Scientist: This site on an ASCH domain-containing protein from Rhodobacterales mixes aromatic rings and prolines with charged side chains. How does an antibody Fv cover the greasy parts while satisfying the polar ones?

The target is: MATLHLPLKGVYFDQIKSGEKVEEYRLATPFWVKRIEGREYDGIELAKGYPPKGDTSRRITRQWRGYRKTTITHPHFGPDPVEVYAIRVNP

The starting binder, numbered sequentially along each chain, is: VH: QVQLVQSGSELKKPGASVKVSCKASGYTFTDYFLHWVRQAPGQGLEWMGWINTNTGEPTYADDFKGRFVFSLDTSVSTAYLQISSLKAEDTAVYYCARNSRLNRELVYWGQGTLVTVSS VL: DIVMTQSPLSLPVTPGEPASISCKSSQSLYNEYFEVESLAWYLQKPGQSPQLLIYWASTRASGVPDRFSGSGSGTDFTLKISRVEAEDVGVYYCKQTKGLWAFGQGTKLEIK

Modelled complex:
């Protein structure tokens, strides 16, 4: 009975809320390895930044559908491939 | 066991050219960029740039645009650094290095190739 | 271009004492999308190729002893060695990957 909490920048929050973005990426930092590797959750709470308690306009929930470990290229990281956790956040 | 094995030292005169090789083994060569790093005697490390081993497209640091050319022969998993119109200030050890896909950092290094340019 | 400035450039240390090396960048090295600092530390021991010590400002690379630690954010970063050993002799470099890559000038650590 645990919820994964994913704070993210506004543009990516909005893309997930709209359904445009189906996966959220995290680098395999020690923080994210501890929270993702081999873990299962009851759900995901996504937040637009770090909103105050009770601000539902900047929070959405999703079903936990797992993750995959994959290699991507990403303009915010560089042209070379990088390993990520790809967390499913939309159907 | 990832290995990067570089060609041997070179002694050249000003105005000549040199081509340093870096042979990779222990991984799929085209899956990782290859980097070149210069170290002049008694000096610090200078990142020269990388080459995309899948496309062959190089990227050079500003100070290395010109006489420095990165190239590949993917059939033998080898990267090359060619330096033309050699100058005395090109005297240095030249390293090849491969990044990690975890963090992009240079985890695997060749042994270095000393290029000496003297008249 | 992002300029990397290390201090000190020379660091004599008595064995068993702590050591601290500063690295400053002309621009923030924070990657806002992945929330990591694009800053690493390398050690080059005498006669050897460089080796990675720390990445993402504070994460130790595999096999690096826990006497090495990194800290800092934005433009100010520090590498600390809690108790210097003879094998720690060499030149330490910070490196950024936020822009076109660049090393700092290096800090030569030596036993006095």
């Amino acid at each position: 009975m645990a919820t994964l909490h994913l704070p993210l920048k506004g543009v990516y929050f909005d893309q997930i809320k709209s359904g445009e973005k189906v996966e959220e990426y995290r680098l395999a930092t020690p923080f994210w390895v501890k929270r993702i590797e081999g873990r299962e959750y009851d759900g995901i709470e996504l937040a637009k930044g770090y909103p105050p308690k009770g601000d539902t306009s900047r929070r959405i929930t999703r079903q936990w559908r797992g993750y995959r470990k994959t290699t991507i290229t990403h303009p915010h990281f560089g042209p070379d491939p990088v390993e990520v956790y790809a967390i499913r956040v939309n159907p | 066991q990832v290995q990067l094995v570089q060609s041997g030292s070179e002694l050249k005169k000003p105005g000549a050219s040199v081509k340093v090789s870096c042979k990779a083994s222990g991984y799929t060569f085209t899956d990782y960029f290859l980097h070149w790093v210069r170290q002049a005697p008694g000096q610090g490390l200078e990142w020269m740039g990388w080459i995309n081993t899948n496309t062959g497209e190089p990227t050079y640091a500003d100070d290395f645009k010109g006489r420095f050319v990165f190239s590949l022969d993917t059939s033998v998993s080898t990267a090359y650094l060619q330096i033309s119109s050699l100058k005395a200030e090109d005297t240095a050890v030249y390293y090849c290095a491969r990044n990690s896909r975890l963090n992009r950092e240079l985890v695997y290094w060749g042994q270095g190739t000393l290029v000496t340019v003297s008249s | 271009d992002i300029v990397m400035t290390q201090s000190p450039l020379s660091l004599p240390v008595t064995p068993g004492e702590p050591a601290s090396i500063s690295c400053k960048s002309s621009q923030s090295l924070y990657n806002e999308y992945f929330e990591v600092e694009s800053l690493a530390w390398y050690l080059q021991k005498p006669g050897q190729s460089p080796q990675l010590l720390i990445y993402w400002a504070s994460t130790r690379a595999s096999g690096v002893p826990d006497r090495f630690s990194g800290s800092g954010s934005g433009t100010d970063f520090t590498l600390k060695i809690s108790r210097v050993e003879a094998e720690d002799v060499g030149v330490y470099y910070c490196k950024q990957t936020k822009g076109l890559w660049a090393f700092g000038q290096g800090t030569k650590l030596e036993i006095k």

Colleague: Structures and outcomes here are computed, not measured, with each effect coming from a comparison of predicted interfaces. Heavy and light residues belong to the binder, and the contacts I name for them are target residues.

Scientist: Do heavy L102->N and light F34->L push affinity up or down?

Colleague: Far down, in the prediction. In the starting design, heavy L102 rests on A28 and light F34 on L27, H74 and F77. The candidate has no reliable placement, so lost hydrophobic coverage is only a guess.

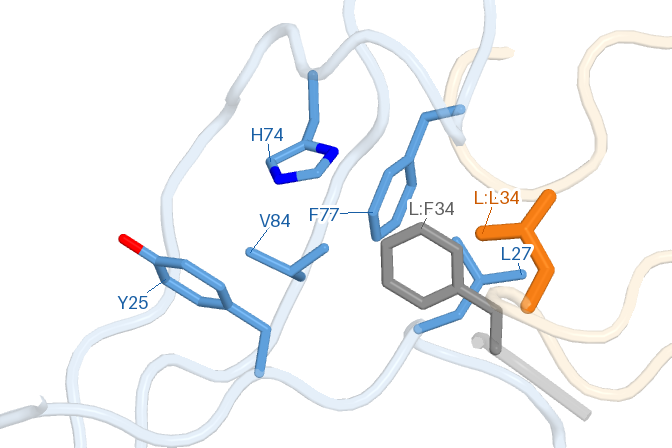
Light F34->L near target L27, H74 and F77, with the old side chain gray, the new orange and the target blue. Only one of the repeated predictions is pictured each time, with dashes for its possible hydrogen bonds; the text follows the consensus of the predictions, so the two can differ.

Scientist: Could light N31->H and E32->D give a tighter hold?

Colleague: Yes, a tighter predicted hold, making this the current lead. Histidine keeps asparagine's hydrogen bond to the H76 backbone and adds packing against H76 and F77. That may outweigh the shorter aspartate touching K9 without glutamate's salt bridge.

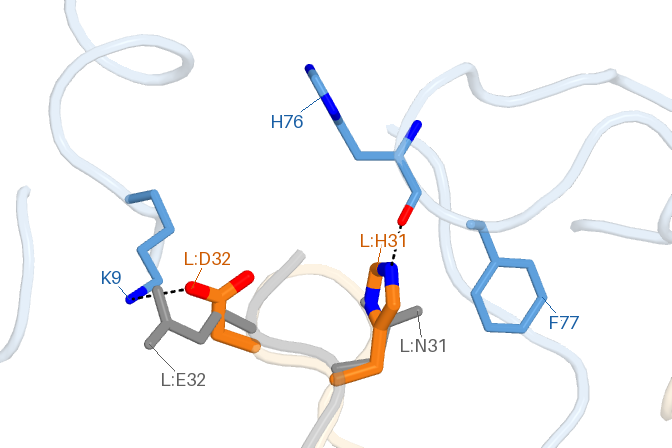
Light N31->H and E32->D beside target K9, H76 and F77.

Scientist: Would a candidate with light S38->Q and T59->I outcompete the current lead?

Colleague: Plausibly it would, by prediction, and both carry forward. Glutamine reaches F77 where serine had no steady contact, and isoleucine covers T29 as well as P30. Light W56 also trades A28 for F77, while light F34 leaves Y25. Either mutation could be responsible.

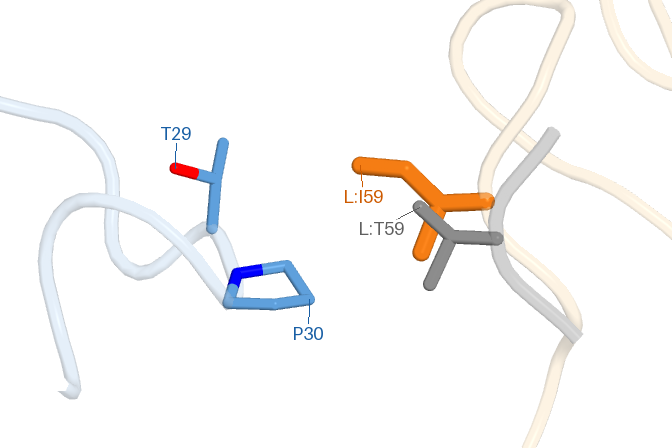
Light T59->I beside target T29 and P30.

Scientist: Would heavy F33->Y with light F34->M improve our hit?

Colleague: No, a large predicted setback. Heavy position 33 still meets P79 and D80, but methionine misses V84, which the phenylalanine now reaches. Light Y33 also loses its hydrogen bonds to E24 and the Y25 backbone. Perhaps the rigid ring at light 34 braces its neighbor.

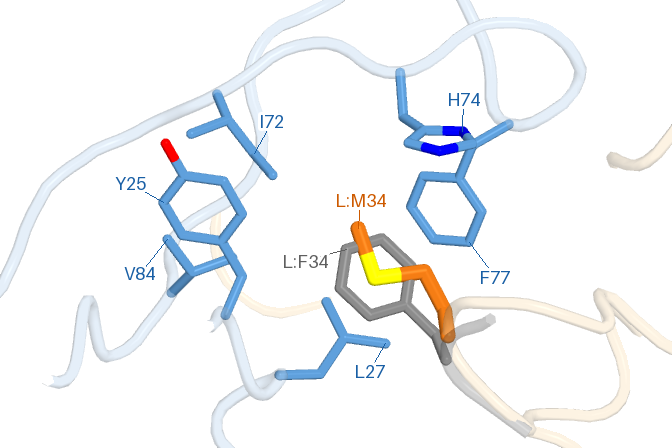
Light F34->M among target L27, H74, F77 and V84.

Scientist: Which way do light Q38->N and I59->T move affinity?

Colleague: Down, as modelled. The shorter asparagine only grazes F77, threonine keeps P30 but gives up T29, and light W56 leaves F77. Reach seems to matter at one or both positions.

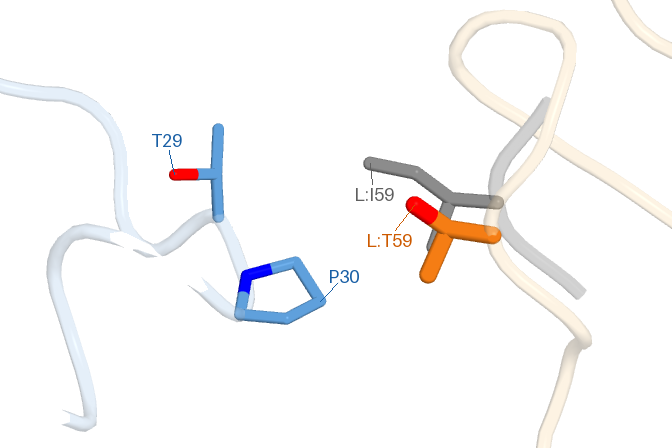
Light I59->T beside target T29 and P30.

Scientist: Could light D32->T and Y33->K tighten the grip?

Colleague: No, the predicted grip is much looser. Threonine scarcely reaches K9, unlike aspartate. Tyrosine lay against Y12, E24, Y25 and H74; lysine keeps Y12 and forms a salt bridge with E24, but sits near positive R26. That repulsion and the missing ring may outweigh the bridge.

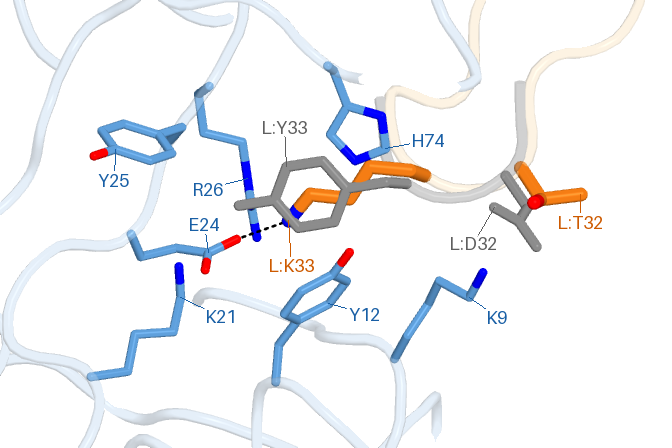
Light Y33->K and D32->T near target K9, Y12, E24 and R26.

Scientist: Would light I59->E with K98->N beat the current lead?

Colleague: No, it is expected to lose. Glutamate touches P30 but not T29, and light W56 slips off F77, as with threonine there. Position 98 has no lasting contact either way, so I suspect this patch prefers a nonpolar partner.

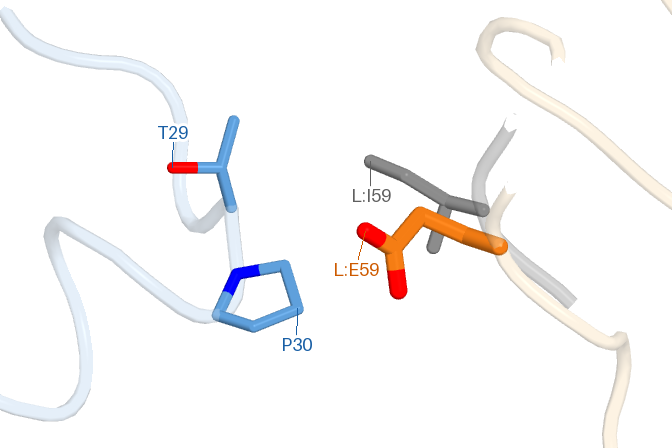
Light I59->E beside target T29 and P30.

Scientist: Would switching to heavy N99->S and light Y33->D be an improvement?

Colleague: No, a major computed setback. Heavy position 99 only brushes D80 in both. Aspartate hydrogen-bonds to Y12 and still touches H74, but abandons E24 and Y25. A short acid seems a poor substitute for a long hydrogen-bond donor facing glutamate.

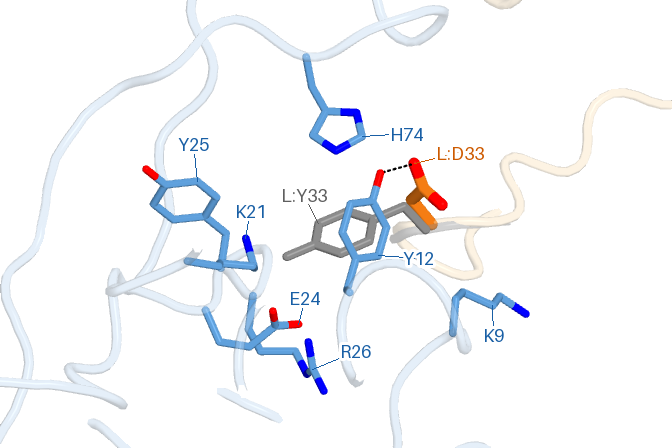
Light Y33->D near target Y12, E24, Y25 and H74.

Scientist: What is your opinion of heavy F33->T with light T97->I, up or down?

Colleague: Predicted affinity goes sharply down. The ring lay across P79 and D80, whereas threonine just skims D80 and P81. Isoleucine loses a faint F77 contact, and light W56 and I59 lose contacts too. Proline stacks well against aromatics, so uncovering P79 probably contributes.

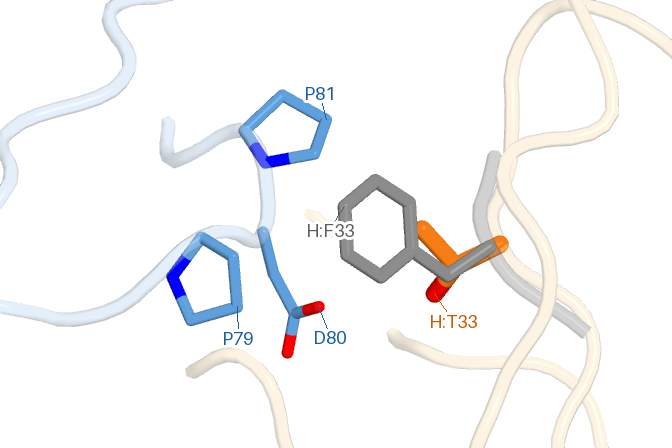
Heavy F33->T beside target P79, D80 and P81.

Scientist: Could light D32->P and Y33->W hold the target more firmly?

Colleague: No, far less firmly, in the model. Proline nearly loses K9 and may constrain the loop. Tryptophan contacts Y12, H74 and H76, but lacks tyrosine's bonds to E24 and Y25, suggesting that aromatic bulk alone is insufficient.

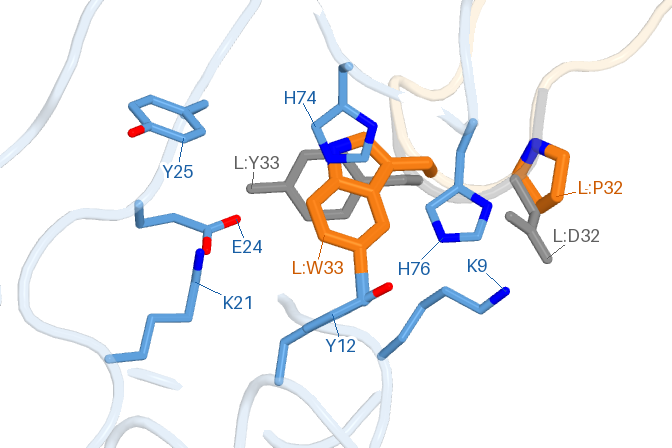
Light Y33->W and D32->P near target K9, Y12, E24, H74 and H76.

Scientist: Would light W56->F with T97->S outcompete the current lead?

Colleague: Yes, plausibly: it is predicted to bind better and becomes the current lead. Phenylalanine meets L27, T29 and F77, just as tryptophan did, and serine drops threonine's marginal F77 contact. The contacts don't explain the gain.

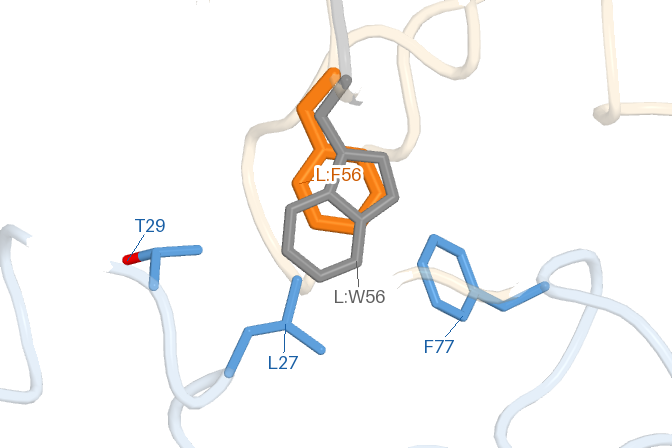
Light W56->F beside target L27, T29 and F77.

Scientist: Would trading the current lead for light H31->M and Y33->T help?

Colleague: No, a big step back in predicted binding. Methionine retains H74, H76 and F77, but not the hydrogen bond histidine now makes to the P75 backbone. Threonine keeps only H74 of tyrosine's partners. The lost polar anchors may be the cost.

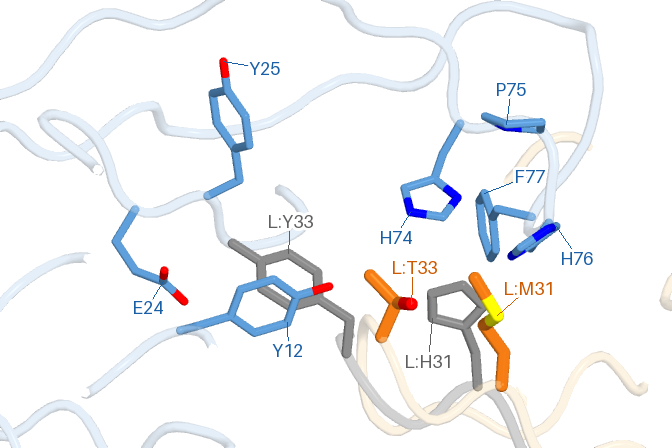
Light Y33->T and H31->M near target E24, Y25, H74, P75 and F77.

Scientist: Do heavy R101->M and light H31->L raise or lower affinity?

Colleague: They lower it greatly, as computed. Methionine preserves the backbone-to-backbone bond with E83 but loses arginine's packing on T71 and E83. Leucine gives up H74 and the P75 bond, and light Y33 loses its hydrogen bonds. Both nonpolar replacements are suspects.

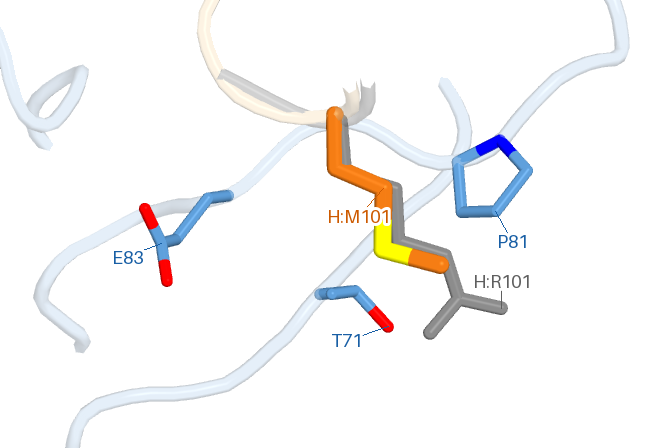
Heavy R101->M beside target T71, P81 and E83.

Scientist: Could heavy R101->F and R104->F strengthen the hold?

Colleague: No, a far weaker hold is predicted. In the current lead, heavy R101 lies along E83, while heavy R104 forms a salt bridge with D80 and bonds to the F77 backbone. The candidate's placement is too uncertain to read, but phenylalanines cannot complement those acids.

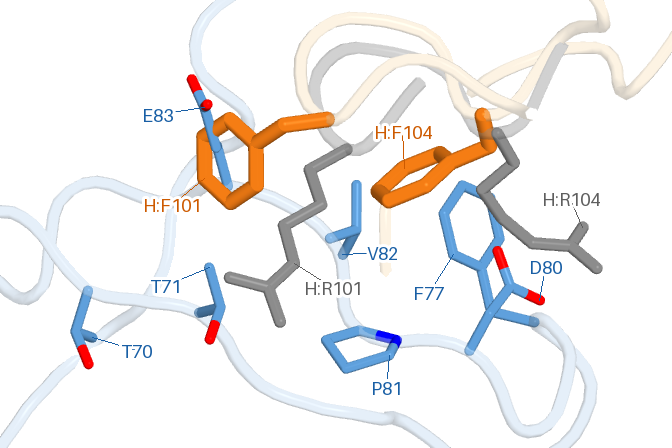
Heavy R101->F and R104->F, overlaid on the earlier design's pose, near target T71, F77, D80 and E83.

Scientist: Would light D32->E with Y33->G win against the current lead?

Colleague: No, it is expected to lose heavily. Aspartate now has a salt bridge with K9, which glutamate hardly reaches here. Glycine, lacking a side chain, forfeits the tyrosine's network and only brushes Y12 and H74. New contacts from light F34 and Q38 apparently cannot compensate.

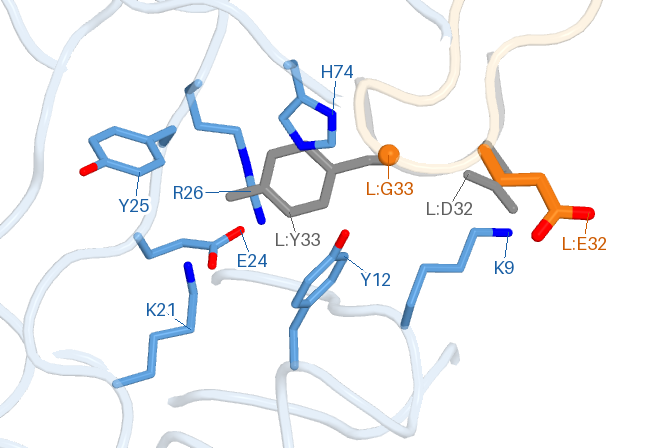
Light Y33->G and D32->E near target K9, Y12, E24, Y25 and H74.

Scientist: Which design is best overall?

Colleague: The one with light N31->H, E32->D, S38->Q, W56->F, T59->I and T97->S. Its modelled interface is confident, and its predicted binding is far better than the start's.

Its sequence is: VH: QVQLVQSGSELKKPGASVKVSCKASGYTFTDYFLHWVRQAPGQGLEWMGWINTNTGEPTYADDFKGRFVFSLDTSVSTAYLQISSLKAEDTAVYYCARNSRLNRELVYWGQGTLVTVSS VL: DIVMTQSPLSLPVTPGEPASISCKSSQSLYHDYFEVEQLAWYLQKPGQSPQLLIYFASIRASGVPDRFSGSGSGTDFTLKISRVEAEDVGVYYCKQSKGLWAFGQGTKLEIK

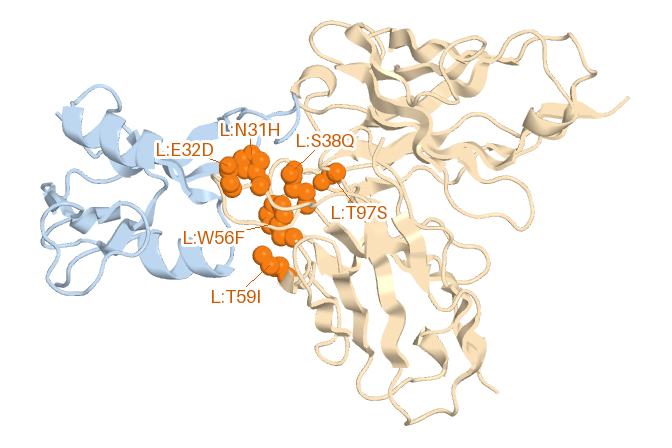
The final complex, with the target pale blue, the binder pale orange and side chains differing from the start as orange spheres.

Scientist: What does this target want from a binder?

Colleague: Mutations came in pairs, so individual roles are inferences. The predictions favor a light CDR1 with histidine at 31 bonding to the target backbone, aspartate at 32 facing K9, tyrosine at 33 reaching E24 and Y25, and phenylalanine at 34 against L27, H74 and F77. They also favor light Q38 and F56 around F77, and nonpolar light I59 over T29 and P30.

On the heavy chain, they favor keeping F33 and W50 over P79, L102 on A28, and R101 and R104 by E83 and D80. Avoid making light 31 or those arginines nonpolar, shortening light 38, making light 59 polar, or replacing light F34 or heavy F33. Above all, keep light Y33, since every candidate replacing it fares far worse in the predictions.